Biochemist: An arginine ends the target chain, a charged residue just beyond a largely hydrophobic strand. The target is a putative universal stress response protein from Megalodesulfovibrio gigas, and the binder is an 85-residue minibinder.

Target: MKLLVAHDGSPQAGKALDMAATLAKNLQAEITVVTVTPDLTYPLDELPPELAQRLNDTVAGETQALLRAVAKQMEEAGHTVKTVSRTGRPADGIIAVAKEIGADMILVGSTGKQGASRLLLGSVSGSVAQHAPVSVLVVR

Starting design: DLAALIAIQFERFRKNGEPPAFADANSSDGDILRFLIRPRDDSFLEVTIERVDENGEILNYYIVRFPKNISPERLEEIVSVLASS

Predicted complex (target, then binder):
């Protein structure tokens, strides 16, 4: 069984990762963690090339730091995970990676506020749940 | 056993298109486990599982979209983990 966890550094993504660890322990599942960041090239077209490059480098560095921290946290909990980064629209990137690796289930955190509605989904988690061709688990 | 109950109701919904299923069950620690199954589209059913403490506070919840053709065994395995978590 192959699990794909979408992670954006939020506490909700951390809860989805924790559930993935529990599933992997009980079901002998493999875990891949994906992070999709916006492609800043399009919004930055009107900036000087040197500034655009520095902003892209900063985002890439933050992405790798996130994935390294997630992999270390999971390894300390006894799980070996694969990590994948993509740029683009988050929901589309998550679904594409799920297809590429043959994922059986995508795990996403619910996003946004707690309290107003127990069924509140963020735009990324809602879009993944609506459009993914595989099982989607939303964790709050 | 909540996982077995959900698997039976999912199968009934998958085969017959019966109305949404809703039930509560008590856990051994006094929490209430609550589930709802409903259609989402032609290919998927949605299962909501909610854990509620003695005071009515929602401790956690899961929304799982399963393909209608998921095996009963696979569904029960997954839901069993969620219900015990």
């Amino acid at each position: 069984m192959k699990l794909l966890v979408a992670h954006d550094g939020s506490p909700q993504a951390g809860k989805a990762l924790d559930m993935a660890a529990t599933l992997a322990k009980n079901l002998q599942a493999e875990i891949t963690v994906v992070t999709v960041t916006p492609d800043l090239t399009y919004p930055l077209d009107e900036l000087p090339p040197e500034l655009a490059q520095r902003l892209n480098d900063t985002v890439a560095g933050e992405t790798q730091a996130l994935l390294r921290a997630v992999a270390k946290q999971m390894e300390e909990a006894g799980h070996t995970v694969k990590t994948v980064s993509r740029t683009g629209r988050p929901a589309d990137g998550i679904i594409a990676v799920a297809k590429e690796i043959g994922a059986d289930m995508i795990l996403v955190g619910s996003t946004g506020k707690q309290g107003a509605s127990r069924l509140l989904l963020g735009s990324v988690s809602g879009s993944v749940a609506q459009h993914a061709p595989v099982s989607v688990l939303v964790v709050r | 056993d909540l996982a077995a109950l959900i698997a039976i109701q999912f199968e009934r919904f998958r085969k017959n298109g019966e109305p949404p299923a809703f039930a509560d069950a008590n856990s051994s620690d006094g929490d209430i486990l609550r589930f709802l199954i409903r259609p989402r589209d032609d290919s998927f059913l949605e299962v909501t599982i909610e854990r509620v403490d003695e005071n009515g506070e929602i401790l956690n919840y899961y929304i799982v979209r399963f393909p209608k053709n998921i095996s009963p065994e696979r569904l029960e395995e997954i839901v069993s983990v969620l219900a015990s978590s």

How do they meet?

Structural biologist: The binder's fourth strand pairs with that target strand at V136 and V138, and binder Y61 rests against the arginine, R140. The binder's second helix lies against target M19, L23 and L27. All structures and effects on binding here are computed, not measured. Each trial is compared with the best so far, the working design.

Biochemist: What does E77W do in the second helix?

Structural biologist: It is predicted to be harmful. The glutamate only grazes target L27, and with tryptophan there is no reliable model of the complex, so the cause is unclear.

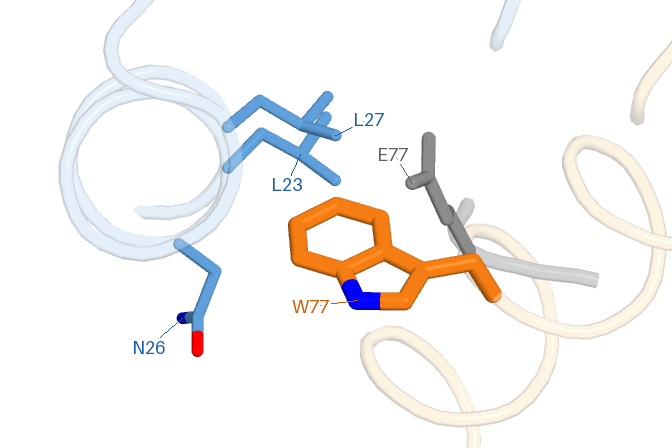
E77W near target L23, N26 and L27, with the old side chain gray, the new one orange and target residues blue. Here and below, any dashes link polar atoms that lie close in one sampled model; a bond that most other predictions lack is treated as absent in the text.

Biochemist: And R65F, in the fourth strand?

Structural biologist: Predicted affinity is much higher, and this becomes the working design. Arginine packs against target A129 and hydrogen-bonds to its backbone. Phenylalanine keeps the strand pairing and covers target A129, V136 and V138, a nonpolar patch that probably suits it better. Meanwhile, binder R40 takes over the bond to A129.

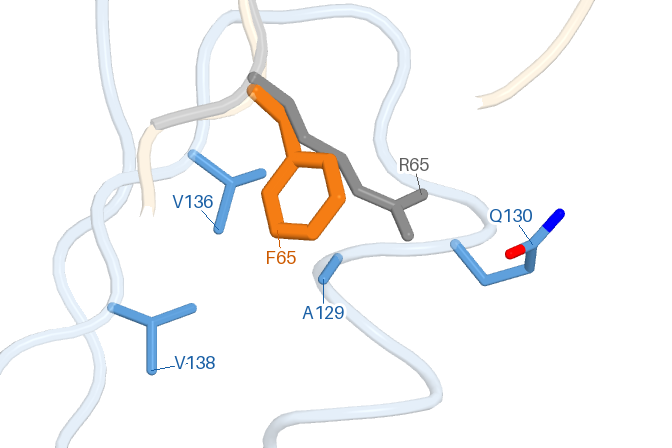
R65F with target A129, Q130, V136 and V138.

Biochemist: What about I63L, on the same strand?

Structural biologist: It is predicted to be harmless, without a clear gain, so isoleucine stays. Both residues pair with target V138 and pack against it. Leucine also reaches target L119 and L121, apparently to little effect.

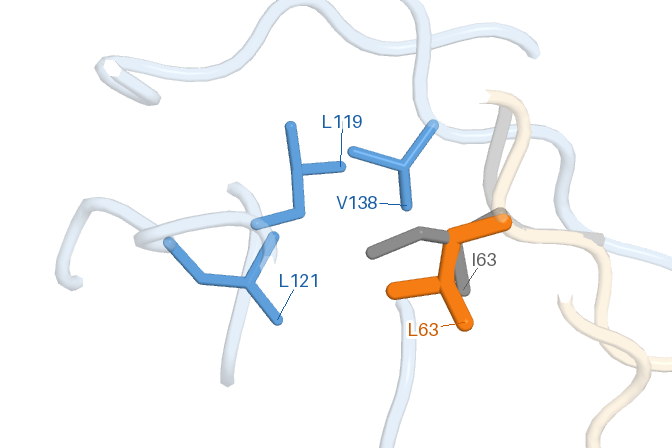
I63L with target L119, L121 and V138.

Biochemist: Suppose that strand takes V64F, F65I and P67T together?

Structural biologist: Predicted affinity is much lower. The original residues touch target L137, the A129 patch and S135, respectively, but the variant has no dependable placement. Crowding by phenylalanine at 64 is conceivable, though no substitution can be singled out.

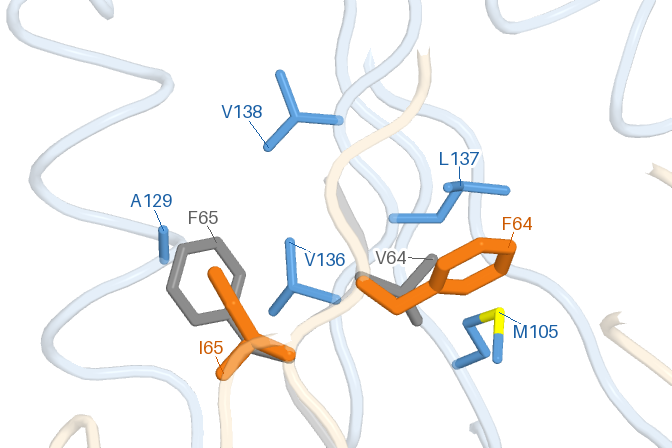
F65I and V64F with target M105, A129, V136, L137 and V138.

Biochemist: How do I58Q, Y61W and V81Y fare?

Structural biologist: The set is predicted to be very harmful. Glutamine, in a loop, gains a hydrogen bond to target R140, and tryptophan spreads onto target S110 and R118. However, position 61 loses its backbone bond to R140, and tyrosine at 81, in the helix, loses target L27. The larger rings may fit poorly.

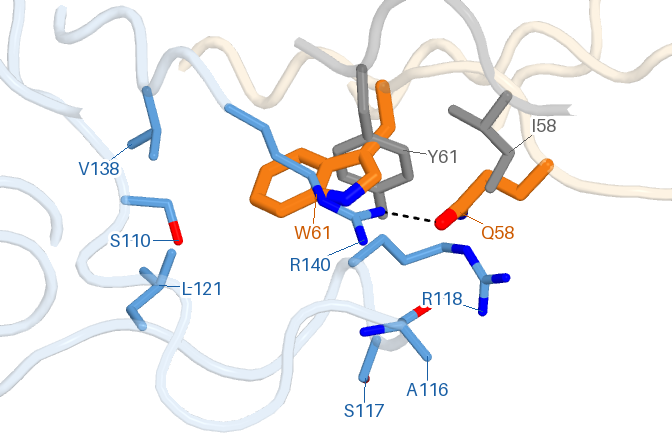
Y61W and I58Q with target S110, R118, V138 and R140.

Biochemist: What comes of F22M in a loop, with R38Y and R40M in the second strand?

Structural biologist: Predicted affinity is lower. Position 22 stays off the target, while tyrosine gains a hydrogen bond to target R118. Methionine packs against target A129 and Q130, but its side chain cannot donate arginine's hydrogen bonds to their backbone, a plausible cost.

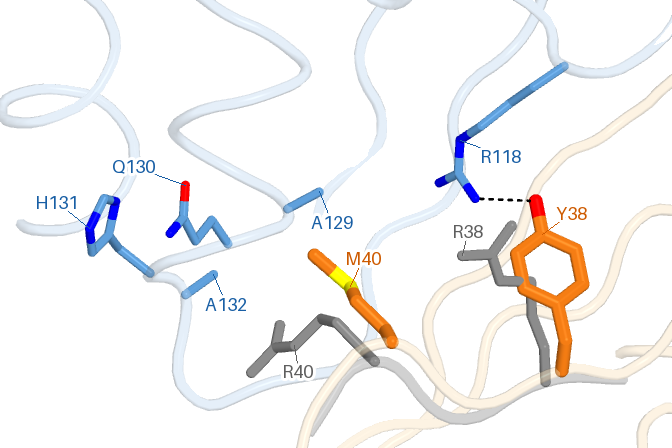
R40M and R38Y with target R118, A129 and Q130.

Biochemist: And D1S, R38Q, F44H and I63T?

Structural biologist: Together they are predicted to be harmful. Positions 1 and 38 make no lasting contact. Histidine, in the third strand, trades packing on target P133 and V134 for hydrogen bonds, and threonine trades packing on target V138 for a bond to R140. Binder R40 also loses its bond to A129. The new polar contacts seem not to cover these losses.

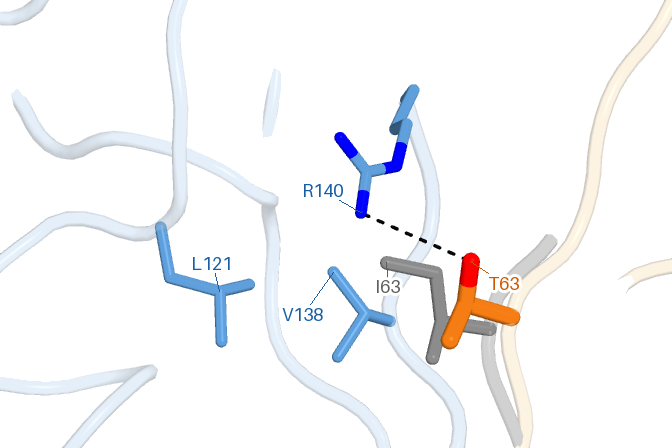
I63T with target L121, V138 and R140.

Biochemist: What happens with L5E, S28P, Y62F and V81I?

Structural biologist: Predicted affinity is higher, and all four enter the working design. Positions 5 and 28 lie outside the interface. Phenylalanine at 62, in the fourth strand, keeps target M19 and L137 but leaves V139, while isoleucine keeps valine's contacts with target L23, N26 and L27. Shedding a hydroxyl and adding a methyl may suit these greasy surfaces, but the credit cannot be divided.

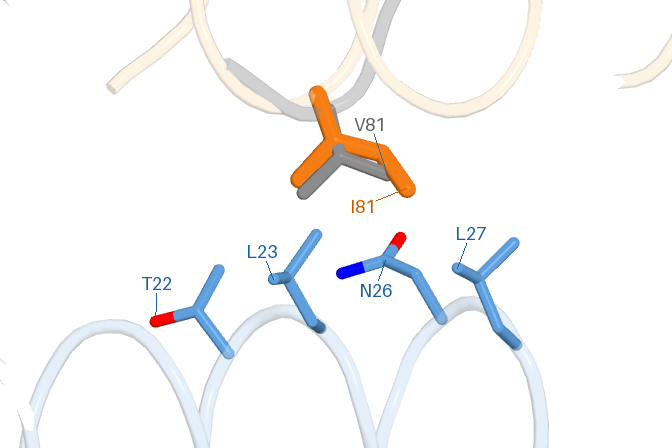
V81I with target T22, L23, N26 and L27.

Biochemist: What does F44H do alone?

Structural biologist: It is predicted to be harmful. Histidine still touches target P133, but replaces packing on V134 with a hydrogen bond to its backbone. That suggests this spot prefers a nonpolar ring.

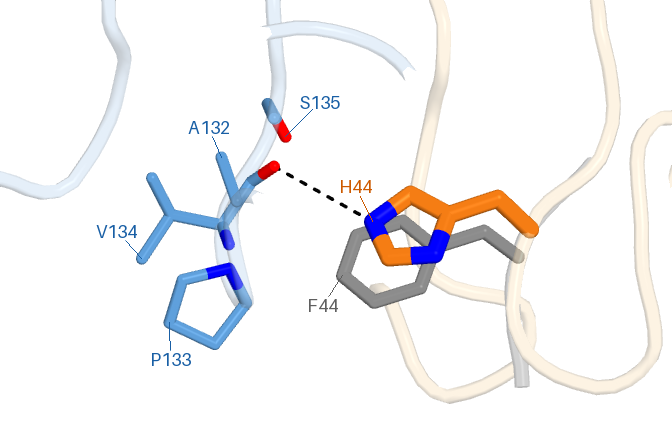
F44H with target A132, P133, V134 and S135.

Biochemist: And L75F, in the second helix?

Structural biologist: Predicted affinity is lower. Neither side chain stays in touch with the target, and binder Y61 even gains a hydrogen bond to target L119, so the contacts don't explain it.

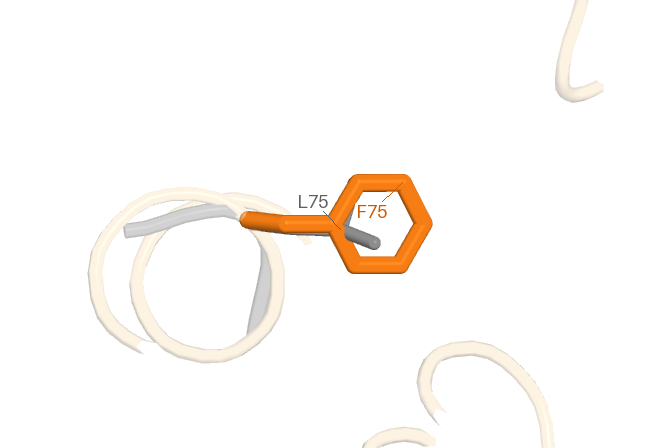
L75F, with no target residue close enough to draw.

Biochemist: How about I58L, F65I and L82V?

Structural biologist: The combination is predicted to be helpful and is carried forward. Leucine at 58 barely reaches the target. Isoleucine keeps phenylalanine's contacts with target A129 and V136, and valine, in the helix, keeps leucine's with target M19 and L137. Binder F62 now reaches target V139, and binder S85 meets M19. The smaller side chains may let the surfaces settle together. Evidently F65I can be accommodated, despite its earlier showing alongside V64F and P67T.

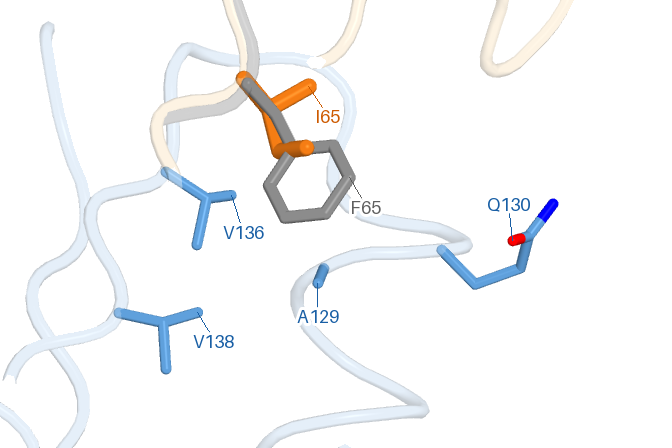
F65I with target A129, Q130, V136 and V138.

Biochemist: What about R40K, I63T, V82L and A83S?

Structural biologist: Predicted affinity is far lower. Arginine now bonds to the backbone of target A129, Q130 and A132, and lysine misses A132. Threonine shifts its packing from target V138 to L119. Leucine adds target L23, but the recent F62 and S85 contacts disappear. Position 83 stays clear of the target. Several losses could contribute.

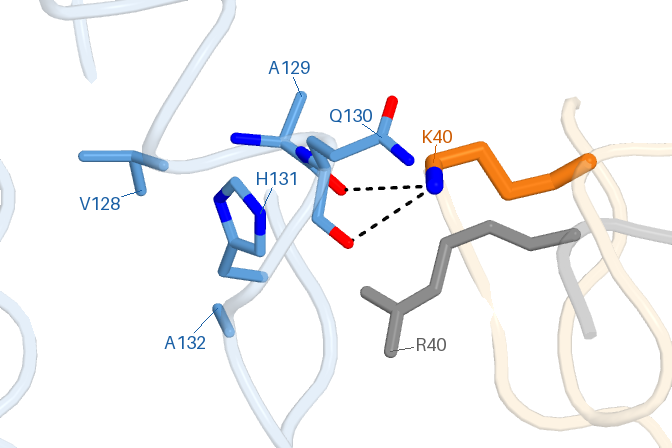
R40K with target A129, Q130, H131 and A132.

Biochemist: And R40L, I65F and S85I?

Structural biologist: They are predicted to be very harmful as a group. Phenylalanine adds target V138, and the terminal isoleucine adds target T22. But leucine loses arginine's hydrogen bonds, and binder F62 and V82 come off target L137. Since phenylalanine at 65 served well earlier, I suspect R40L, though it isn't isolated.

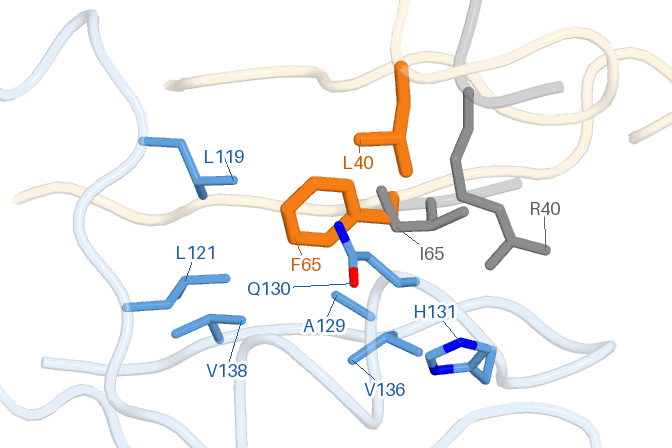
I65F and R40L with target A129, Q130, V136 and V138.

Biochemist: What does E77D do?

Structural biologist: It is predicted to be harmless, with no clear gain, so glutamate stays. The shorter aspartate keeps the charge and only brushes target L27, suggesting that glutamate's packing there matters little.

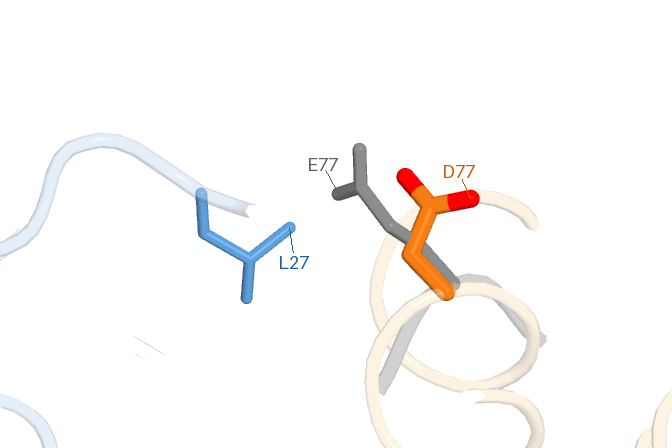
E77D with target L27.

Biochemist: How do R40K, F62Y and I63T fare together?

Structural biologist: Predicted affinity is much lower. Lysine again misses target A132, tyrosine loses target L137, and threonine retains its contacts with V138. Both sets containing R40K and I63T do badly, which casts suspicion on that pair without separating them. Arginine's broad guanidinium group may bridge backbone carbonyls better than lysine's amine.

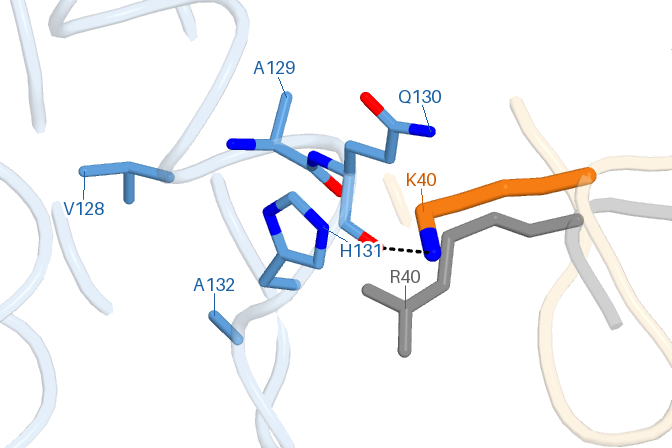
R40K with target A129, Q130, H131 and A132.

Biochemist: And I63S by itself?

Structural biologist: It is predicted to be harmful, although serine keeps both the backbone bond and the contact with target V138. Given that leucine is tolerated and the threonine sets all lose ground, I infer that this position needs nonpolar bulk.

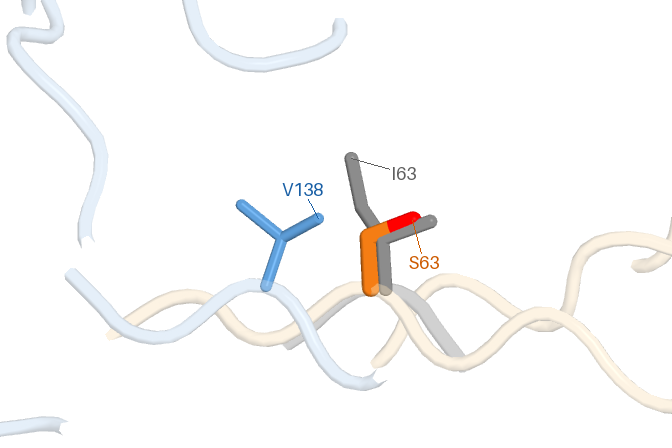
I63S with target V138.

Biochemist: What follows from R40Y, Y61L, R74I and I78V?

Structural biologist: Predicted affinity is far lower, and the binder has no convincing placement. The substitutions remove R40's hydrogen-bonding group and the Y61 ring, which bonds to target S110 and lies against R140. In the helix, R74 barely meets the target, while I78 packs on target M105. The cause can't be assigned.

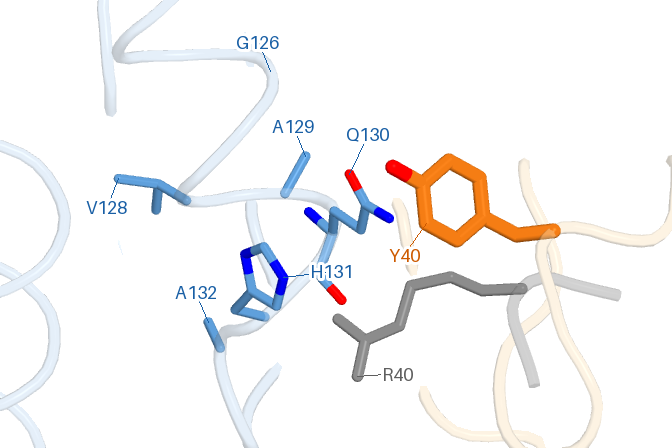
R40Y with target A129, Q130, H131 and A132.

Biochemist: And R40L, Y61Q, R74M and I81T?

Structural biologist: This set is predicted to be very harmful, again without a trustworthy model of the complex. R40, Y61 and R74 are replaced once more, and a polar threonine takes the place of the isoleucine against target L23 and L27. Losing several supports at once may be too much.

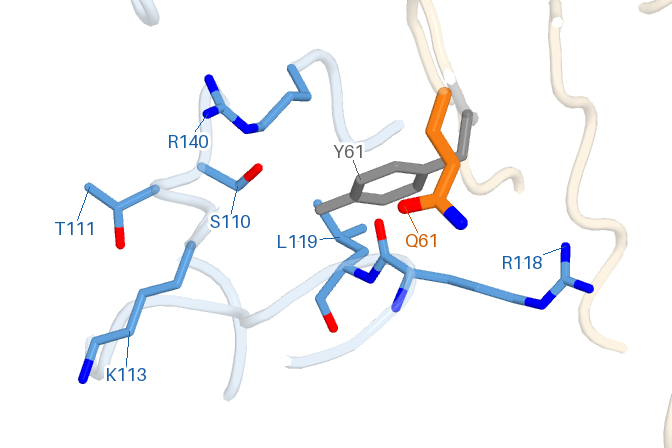
Y61Q with target S110, K113, R118 and R140.

Biochemist: What about G17D, in a loop?

Structural biologist: Predicted affinity is essentially unchanged, and glycine stays. Neither residue makes a steady target contact. Binder V64 loses its packing on target L137, with no evident cost.

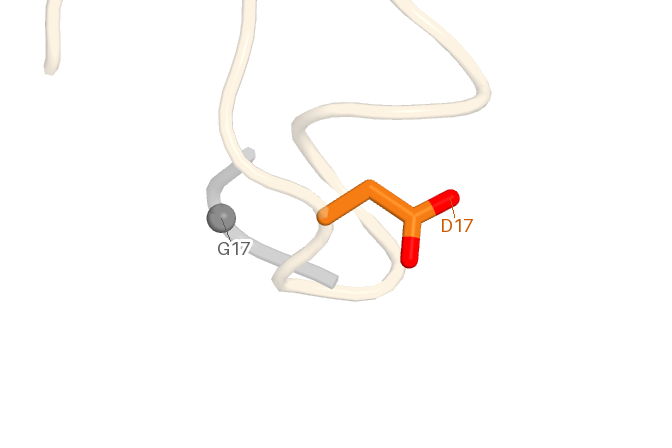
G17D, with no target residue close enough to draw.

Biochemist: Which design comes out best overall?

Structural biologist: The working design carrying L5E, S28P, I58L, Y62F, R65I, V81I and L82V. Its interface is confidently modelled, and its predicted affinity is much higher than at the start.

Final design: DLAAEIAIQFERFRKNGEPPAFADANSPDGDILRFLIRPRDDSFLEVTIERVDENGELLNYFIVIFPKNISPERLEEIVSIVASS

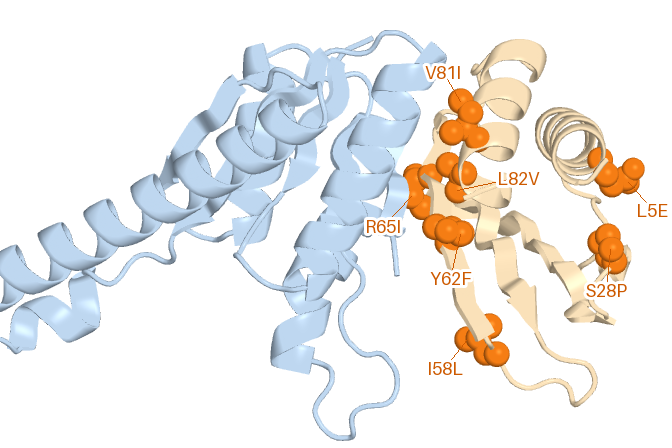
The final complex, with the target pale blue, the binder pale orange and side chains that differ from the start as orange spheres.

Biochemist: So what does this target want from a binder?

Structural biologist: The predictions favor a strand that pairs with target V136 and V138 and covers the surrounding surface with nonpolar side chains. The clearest evidence is for isoleucine or leucine at binder position 63, phenylalanine or isoleucine in place of arginine at 65, and phenylalanine at 44 against target P133 and V134.

Other preferences rest on grouped substitutions and are less certain. They include F62 and V64 near target L137, and compact I78, I81 and V82 facing target M105, L23 and M19. The favored polar contacts come from binder R40, reaching the target backbone at A129, Q130 and A132, and binder Y61, between target S110 and R140.

The predictions argue against polar replacements at 44 and 63, large rings at 75 and 77, and giving up R40. Extra contacts alone are a poor guide, since several variants gain them while predicted affinity falls.